# Designing a minibinder for an ABM domain-containing protein

The target is an ABM domain-containing protein: MQGNGLTFEELNDGFVVAINIEARPGEEDAVGAILAGLVAPTMAEPGVKLFRPYRSPKNPGHFFLIELYRDETAWGAHQETEHFKTAIAELVPRASRRERVPFVPYTSA

Starting binder: SIEEIKKLIEETEEKMVAVMLDILVLELNHKDPEAQKLIKRLVEMNDELYERLNYLRKKLAEEKGEPYVYNR

The predicted pose of the binder on its target:
Amino acid sequence: MQGNGLTFEELNDGFVVAINIEARPGEEDAVGAILAGLVAPTMAEPGVKLFRPYRSPKNPGHFFLIELYRDETAWGAHQETEHFKTAIAELVPRASRRERVPFVPYTSA
Amino acid sequence: SIEEIKKLIEETEEKMVAVMLDILVLELNHKDPEAQKLIKRLVEMNDELYERLNYLRKKLAEEKGEPYVYNR
């Protein structure tokens, strides 16, 4: 079992985006539902290796999202999808903070 | 001082990257209940580090006489 189809080499190759999201008070479950709804259609995109939202166990309105794409072009393609555009339109008014940090994967060397 | 705050920001960012990479490695074994327990703890740590990062960024802006702007 290689967790969502990932191998160790795939973790060290690709384009990573880390996202921190804070829901507005009262929007916590709605934000969670929006993020959960993105998983299946995003994982169906050809350039997506991992798309995993997490919910903070201590602060249930705080979410962390890890995305792994084959390259920056695949990340660009994700942002052009209808499921992304719909989700972002619903998410942004419900979030007090949303920060995306793109970077290349850390290598073990 | 401004330099001390900048150093703390860099240290916090480095810890956040390390936490994210640990989560990615654990996802290789996502069905393992022990891996899921560790991921849960690491997600909590990421949240704490992100709150610290935003606190330090606000302090840096104050020391420089600048308004703080979140990266959106």

Every structure and binding effect described here is predicted by computation rather than measured in a laboratory.

## The two helices and their loops

Problem: What happens when the binder takes L24F in helix 1 and R72Y at the tip of its tail?

Solution: The modelled interaction gets weaker, so the starting design remains the parent. Its Leu24 rests against target Leu11 and Ile66, while its Arg72 hydrogen-bonds to the backbone of target Ser96 and lies along Arg97. Either new ring could fit poorly, but the mutant cannot be placed reliably.

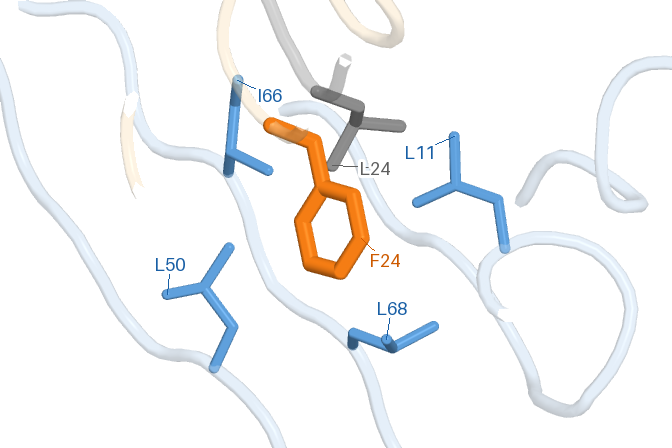
L24F near target Leu11, Leu50, Ile66 and Leu68, with the old side chain gray, the new one orange and target residues blue. Here and below, any dashes link polar atoms that lie close in one sampled model; the description keeps to bonds found in a majority of the models.

Problem: How do E44Q, Y50N and E51Y in helix 2 fare alongside Y70Q in the tail?

Solution: They are predicted to diminish binding greatly and are discarded. The parent's Tyr50 touches target Asn20 and hydrogen-bonds to Glu99, and its Glu51 and Tyr70 both engage target Arg97. Losing these contacts could explain the result, though the mutant's position is uncertain.

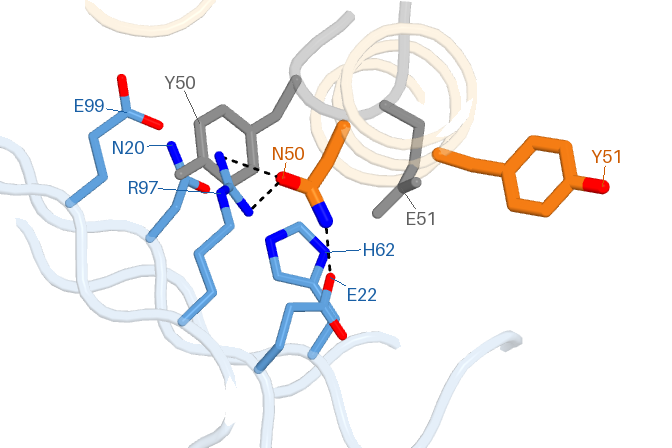
Y50N and E51Y with target Asn20, Glu22, His62, Arg97 and Glu99.

Problem: Does K31G, in the loop between the helices, make a difference?

Solution: This mutant is expected to be a stronger binder and becomes the parent. Neither lysine nor glycine holds a lasting target contact here, so the position's contacts offer no explanation. Glycine's backbone freedom may ease the turn.

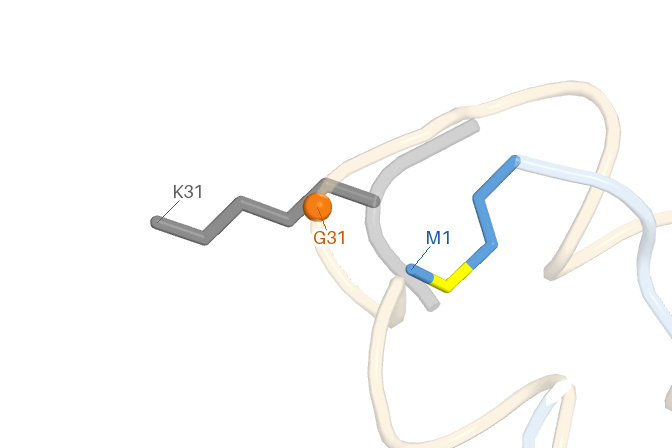
K31G with target Met1.

Problem: What follows from pairing I23S in helix 1 with K40M in helix 2?

Solution: The modelled interaction gets much weaker, and the parent stays. Binder Ile23 sits against target Tyr54, Phe64 and Ile66, and binder Lys40 against target Pro57. The mutant lacks a dependable structure on the target; small, polar serine probably covers the hydrophobic patch poorly, though K40M may contribute.

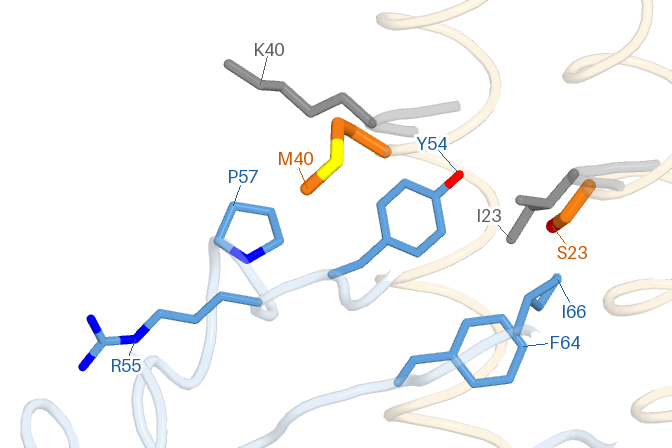
I23S and K40M with target Tyr54, Pro57, Phe64 and Ile66.

Problem: What is the effect of E27I in helix 1, N46V and D47Q in helix 2, and N71Y in the tail?

Solution: A far weaker binder is expected, so none is kept. The parent's Glu27 forms a salt bridge with target Arg52 and a hydrogen bond to Tyr54. Its Asn46 hydrogen-bonds to target Asn20, and its Asp47 to target Ser56, Asn59 and His62. Isoleucine and valine side chains cannot make such bonds, a plausible cost, although no trustworthy complex emerges.

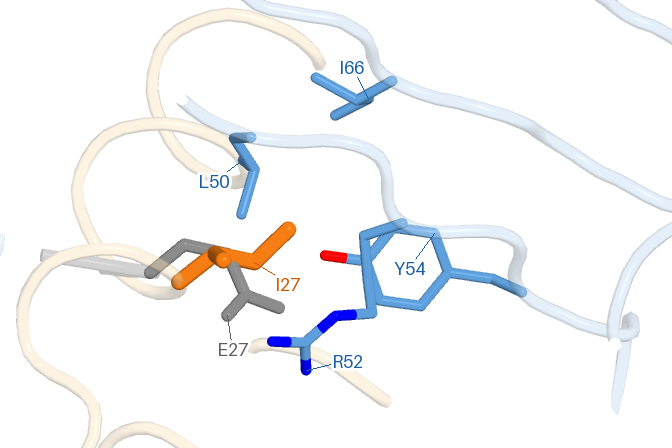
E27I, laid onto the parent's pose, with target Leu50, Arg52, Tyr54 and Ile66.

Problem: How does L24F behave when its partner is E51Y?

Solution: The pair is predicted to diminish binding sharply and is dropped. Binder Leu24 nestles among target Leu11, Val16 and Ile66, while binder Glu51 hydrogen-bonds to target His62. The rings may crowd these sites, but the mutant's placement is unresolved and neither can be blamed alone.

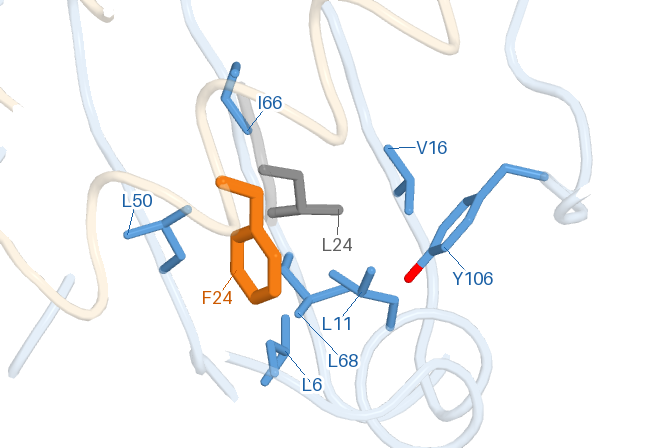
L24F with target Leu11, Val16, Ile66, Leu68 and their neighbours.

## The face and edge of the target's sheet

Problem: What comes of M20W in helix 1, D47N and Y50W in helix 2, and Y70P in the tail?

Solution: The modelled interaction gets stronger, and all four replacements enter the parent. Like Met20, binder Trp20 touches target Ala18 and Phe64, but it trades Val16 for Val101 and Phe103. Binder Trp50 keeps target Asn20 and the hydrogen bond to Glu99, adding Ile21, Glu22 and Arg97. Binder Asn47 retains only the bond to target Ser56, and binder Pro70 leans on target Arg97. Elsewhere, binder Leu21 and Val43 gain target Phe103 and Phe64, respectively. Broader coverage of the sheet by the tryptophans is a likely reason, though no replacement is isolated.

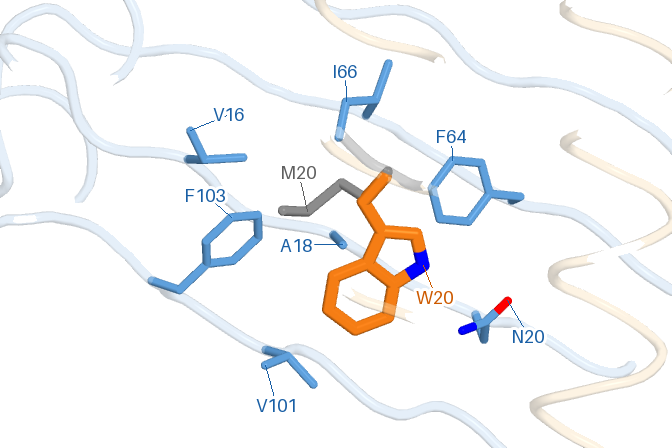
M20W with target Val16, Ala18, Phe64, Val101 and Phe103.

Problem: What does N71F do in the binder's tail?

Solution: It is predicted to diminish binding and is set aside. Binder Asn71 shares a backbone hydrogen bond with target Arg98 and touches Glu99. Phenylalanine spreads over target Ala95 through Arg98, while binder Pro70 and Arg72 take over the old contacts. Binder Val43, however, loses target Phe64. The rearrangement may cost more than the ring contributes.

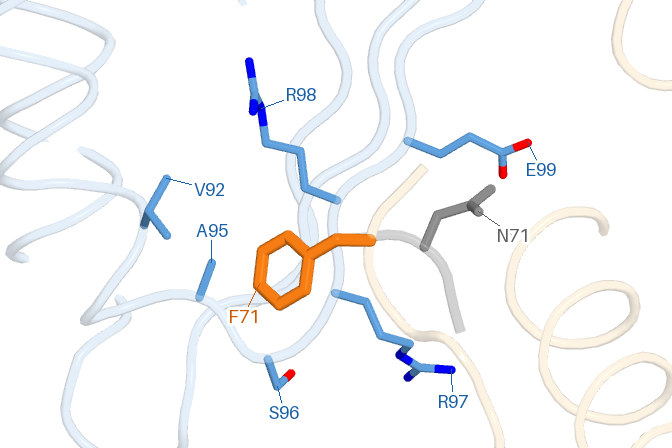
N71F with target Val92 and Ala95 through Glu99.

Problem: Does the switch between isomers in L24I matter?

Solution: The mutant is expected to be a weaker binder, so leucine stays. Both side chains meet target Leu11, Val16 and Ile66, but only leucine reaches Leu68 in this comparison. Isoleucine branches closer to the backbone, suggesting that shape matters here as well as hydrophobicity.

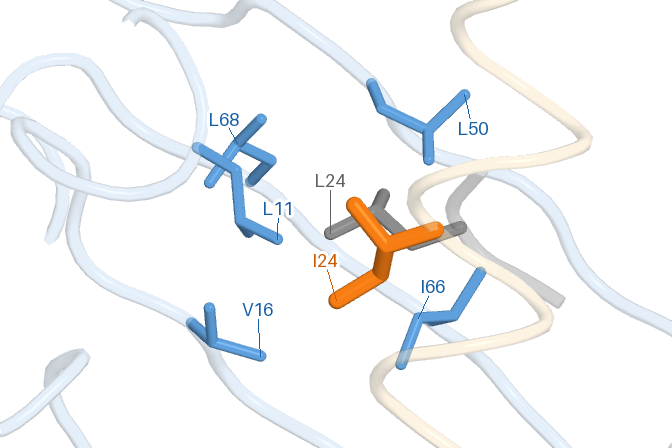
L24I with target Leu11, Val16, Ile66 and Leu68.

Problem: What if N71F is combined with E51D in helix 2?

Solution: The modelled interaction gets weaker, leaving the parent unchanged. The shorter binder Asp51 keeps the salt bridge to target Arg97 and avoids the like charge of Glu22, but loses His62. The tail rearranges as it does with N71F alone, so the share due to E51D is unclear.

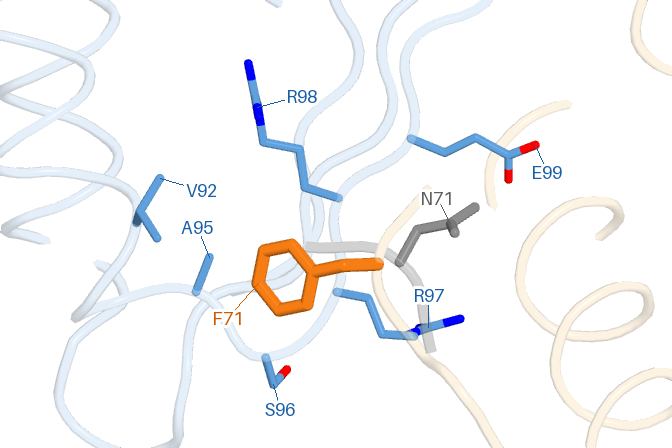
N71F beside target Ala95, Ser96, Arg97, Arg98 and Glu99.

## Around target Arg52 to Phe64

Problem: How does the binder respond to H30F in its connecting loop?

Solution: This replacement is predicted to diminish binding greatly and is rejected. Binder His30 lies against target Arg52 and hydrogen-bonds to it, whereas phenylalanine finds no lasting partner. The binder shifts, its Glu27 losing packing against target Arg52 and its Val43 against target Phe64. Histidine's polar ring appears to help anchor this end.

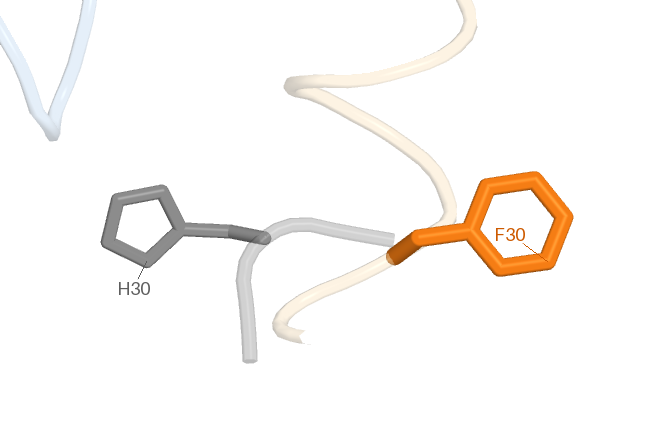
H30F, with the old binder laid onto the new pose and no target residue close enough to draw.

Problem: What do K40Y and N47M, both in helix 2, bring about?

Solution: A stronger binder is expected, and this mutant becomes the parent. Binder Lys40 has no stable partner, but tyrosine reaches target Tyr54. Binder Met47 exchanges a hydrogen bond to target Ser56 for packing against Ser56, His62, Phe63 and Phe64. Binder Trp50 also settles against target Glu99. Both replacements plausibly help by burying aromatic target surface.

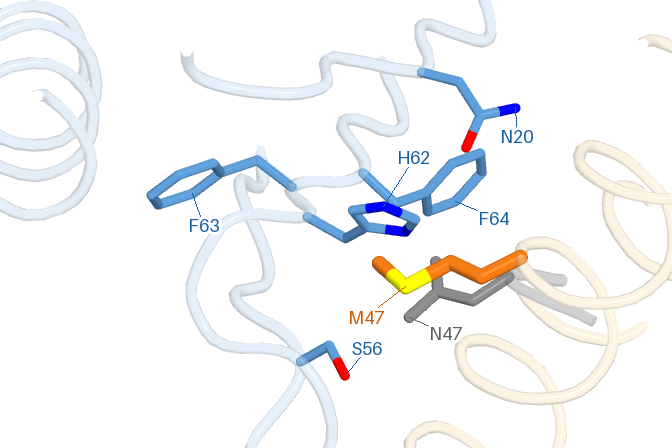
N47M with target Ser56, His62, Phe63 and Phe64.

Problem: Where do I23Q in helix 1 and E51P in helix 2 lead?

Solution: The modelled interaction gets far weaker, and both are abandoned. The parent's Ile23 touches target Phe64, while its Glu51 meets target His62 and pairs with Arg97. With no reliable complex to inspect, two causes seem possible: glutamine brings polarity to a hydrophobic site, and proline disrupts the helix while removing a salt bridge.

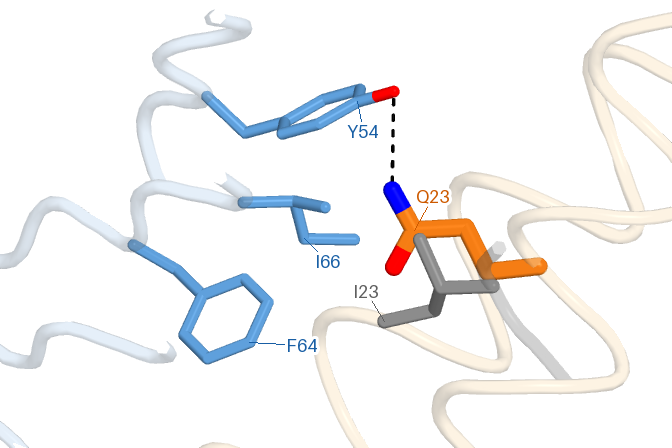
I23Q with target Tyr54, Phe64 and Ile66.

Problem: How does E44Y in helix 2 compare with the parent?

Solution: It is expected to be a weaker binder, so glutamate remains. Binder Glu44 hydrogen-bonds to target Ser56 and touches Lys58. Tyrosine engages only Lys58, including by a hydrogen bond, and binder Trp50 loses its packing against target Glu99. The new bond apparently does not repay these losses.

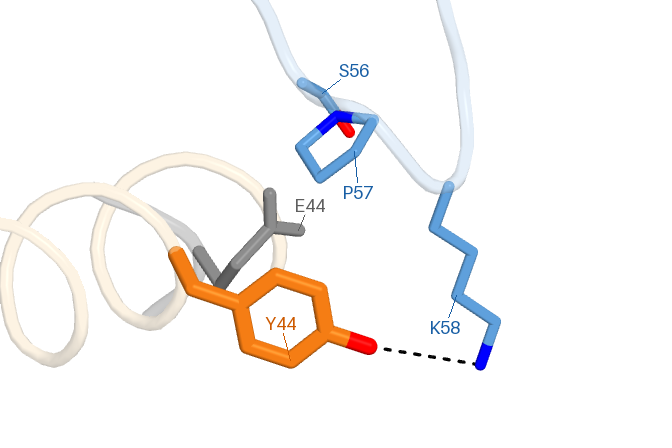
E44Y with target Ser56, Pro57 and Lys58.

Problem: What results from E44N together with W50T?

Solution: They are predicted to diminish binding steeply, and neither is carried forward. Binder Asn44 preserves the bond to target Ser56. Binder Thr50 touches only target His62, whereas tryptophan spans Asn20, Ile21, Glu22, Arg97 and Glu99. Losing that broad ring is the likelier cause, though it is not tested alone.

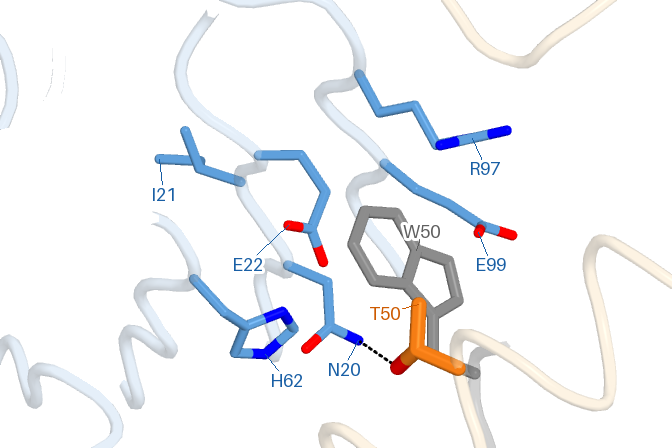
W50T with target Asn20, Ile21, Glu22, His62, Arg97 and Glu99.

## The hydrophobic surface under helix 1

Problem: What happens with W20L and L28Y in helix 1, plus Q36M and N54W in helix 2?

Solution: The modelled interaction gets much weaker, so the parent stands. Binder Leu20 loses target Phe64 and Val101 while gaining Ile66, and binder Leu21 loses target Phe103. Binder Tyr28 adds target Leu11 and a hydrogen bond to the backbone of Phe8. Binder Met36 only grazes target Tyr54, and binder Trp54 meets target Arg97 as asparagine does. The gains may fail to offset the missing Trp20 ring.

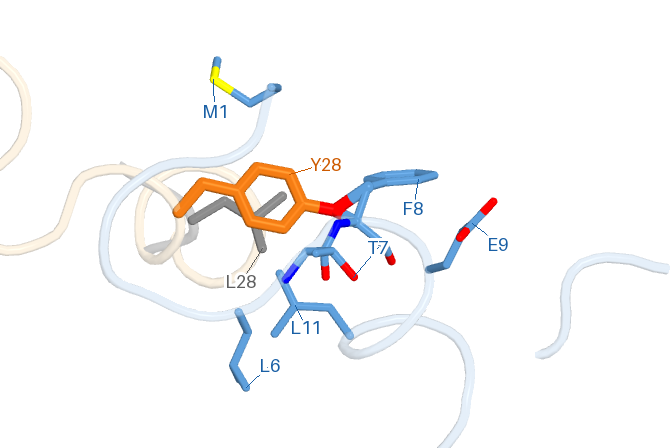
L28Y with target Leu6, Thr7, Phe8 and Leu11.

Problem: How do L24Y in helix 1 and R72K in the tail affect the design?

Solution: The mutant is expected to be a far weaker binder and is not adopted. Binder Tyr24 hydrogen-bonds to the backbone of target Leu11 and reaches Leu68, but loses Val16; binder Leu28 also loses target Thr7. At binder position 72, a salt bridge to target Glu99 gives way to a backbone bond with Arg98. Either an awkward ring or the lost charge pair could be responsible.

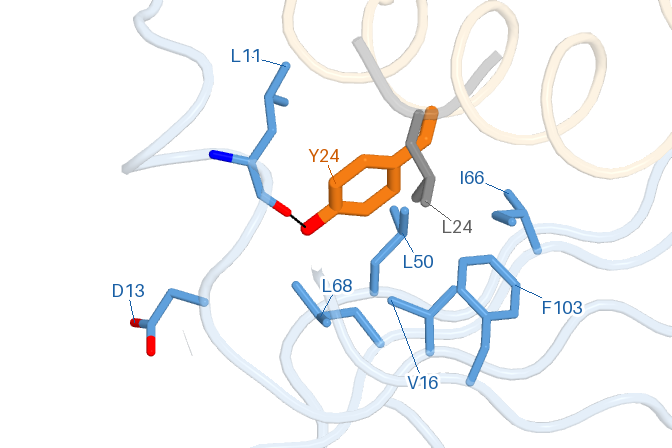
L24Y with target Leu11, Val16, Ile66 and Leu68.

## What this target wants

The best design carries M20W, K31G, K40Y, D47M (by way of asparagine), Y50W and Y70P, and is expected to be a far stronger binder than the start.

Final binder: SIEEIKKLIEETEEKMVAVWLDILVLELNHGDPEAQKLIYRLVEMNMELWERLNYLRKKLAEEKGEPYVPNR

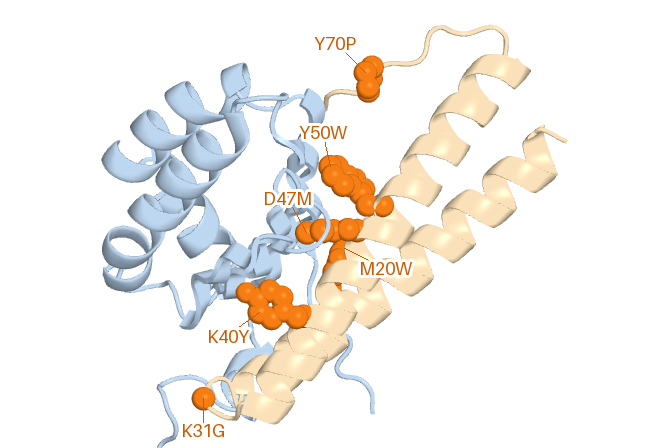
The whole final complex, with the target pale blue, the binder pale orange and side chains that differ from the start as orange spheres.

The predictions favor broad, mostly hydrophobic coverage of the target's sheet. That means binder Trp20 over target Phe64, Val101 and Phe103, binder Trp50 across target Asn20 and Arg97, binder Met47 along target His62 to Phe64, and binder Tyr40 on target Tyr54. These arrive in combinations, so their individual worth is inferred. Single replacements support leucine at binder position 24, histidine at 30, glycine at 31, glutamate at 44 and asparagine at 71.

The predictions also favor keeping the polar rim, where binder Glu27 and His30 meet target Arg52, binder Asn46 meets target Asn20, and binder Glu51 and Arg72 pair with target Arg97 and Glu99. On the binder, they argue against isoleucine at 24, phenylalanine at 30 or 71, and tyrosine at 44. Combined mutants add more tentative warnings against polar residues at 23, aromatic rings at 24, smaller side chains at 20 or 50, and proline within helix 2. Extra contacts are no guarantee of stronger predicted binding, especially when they displace existing ones.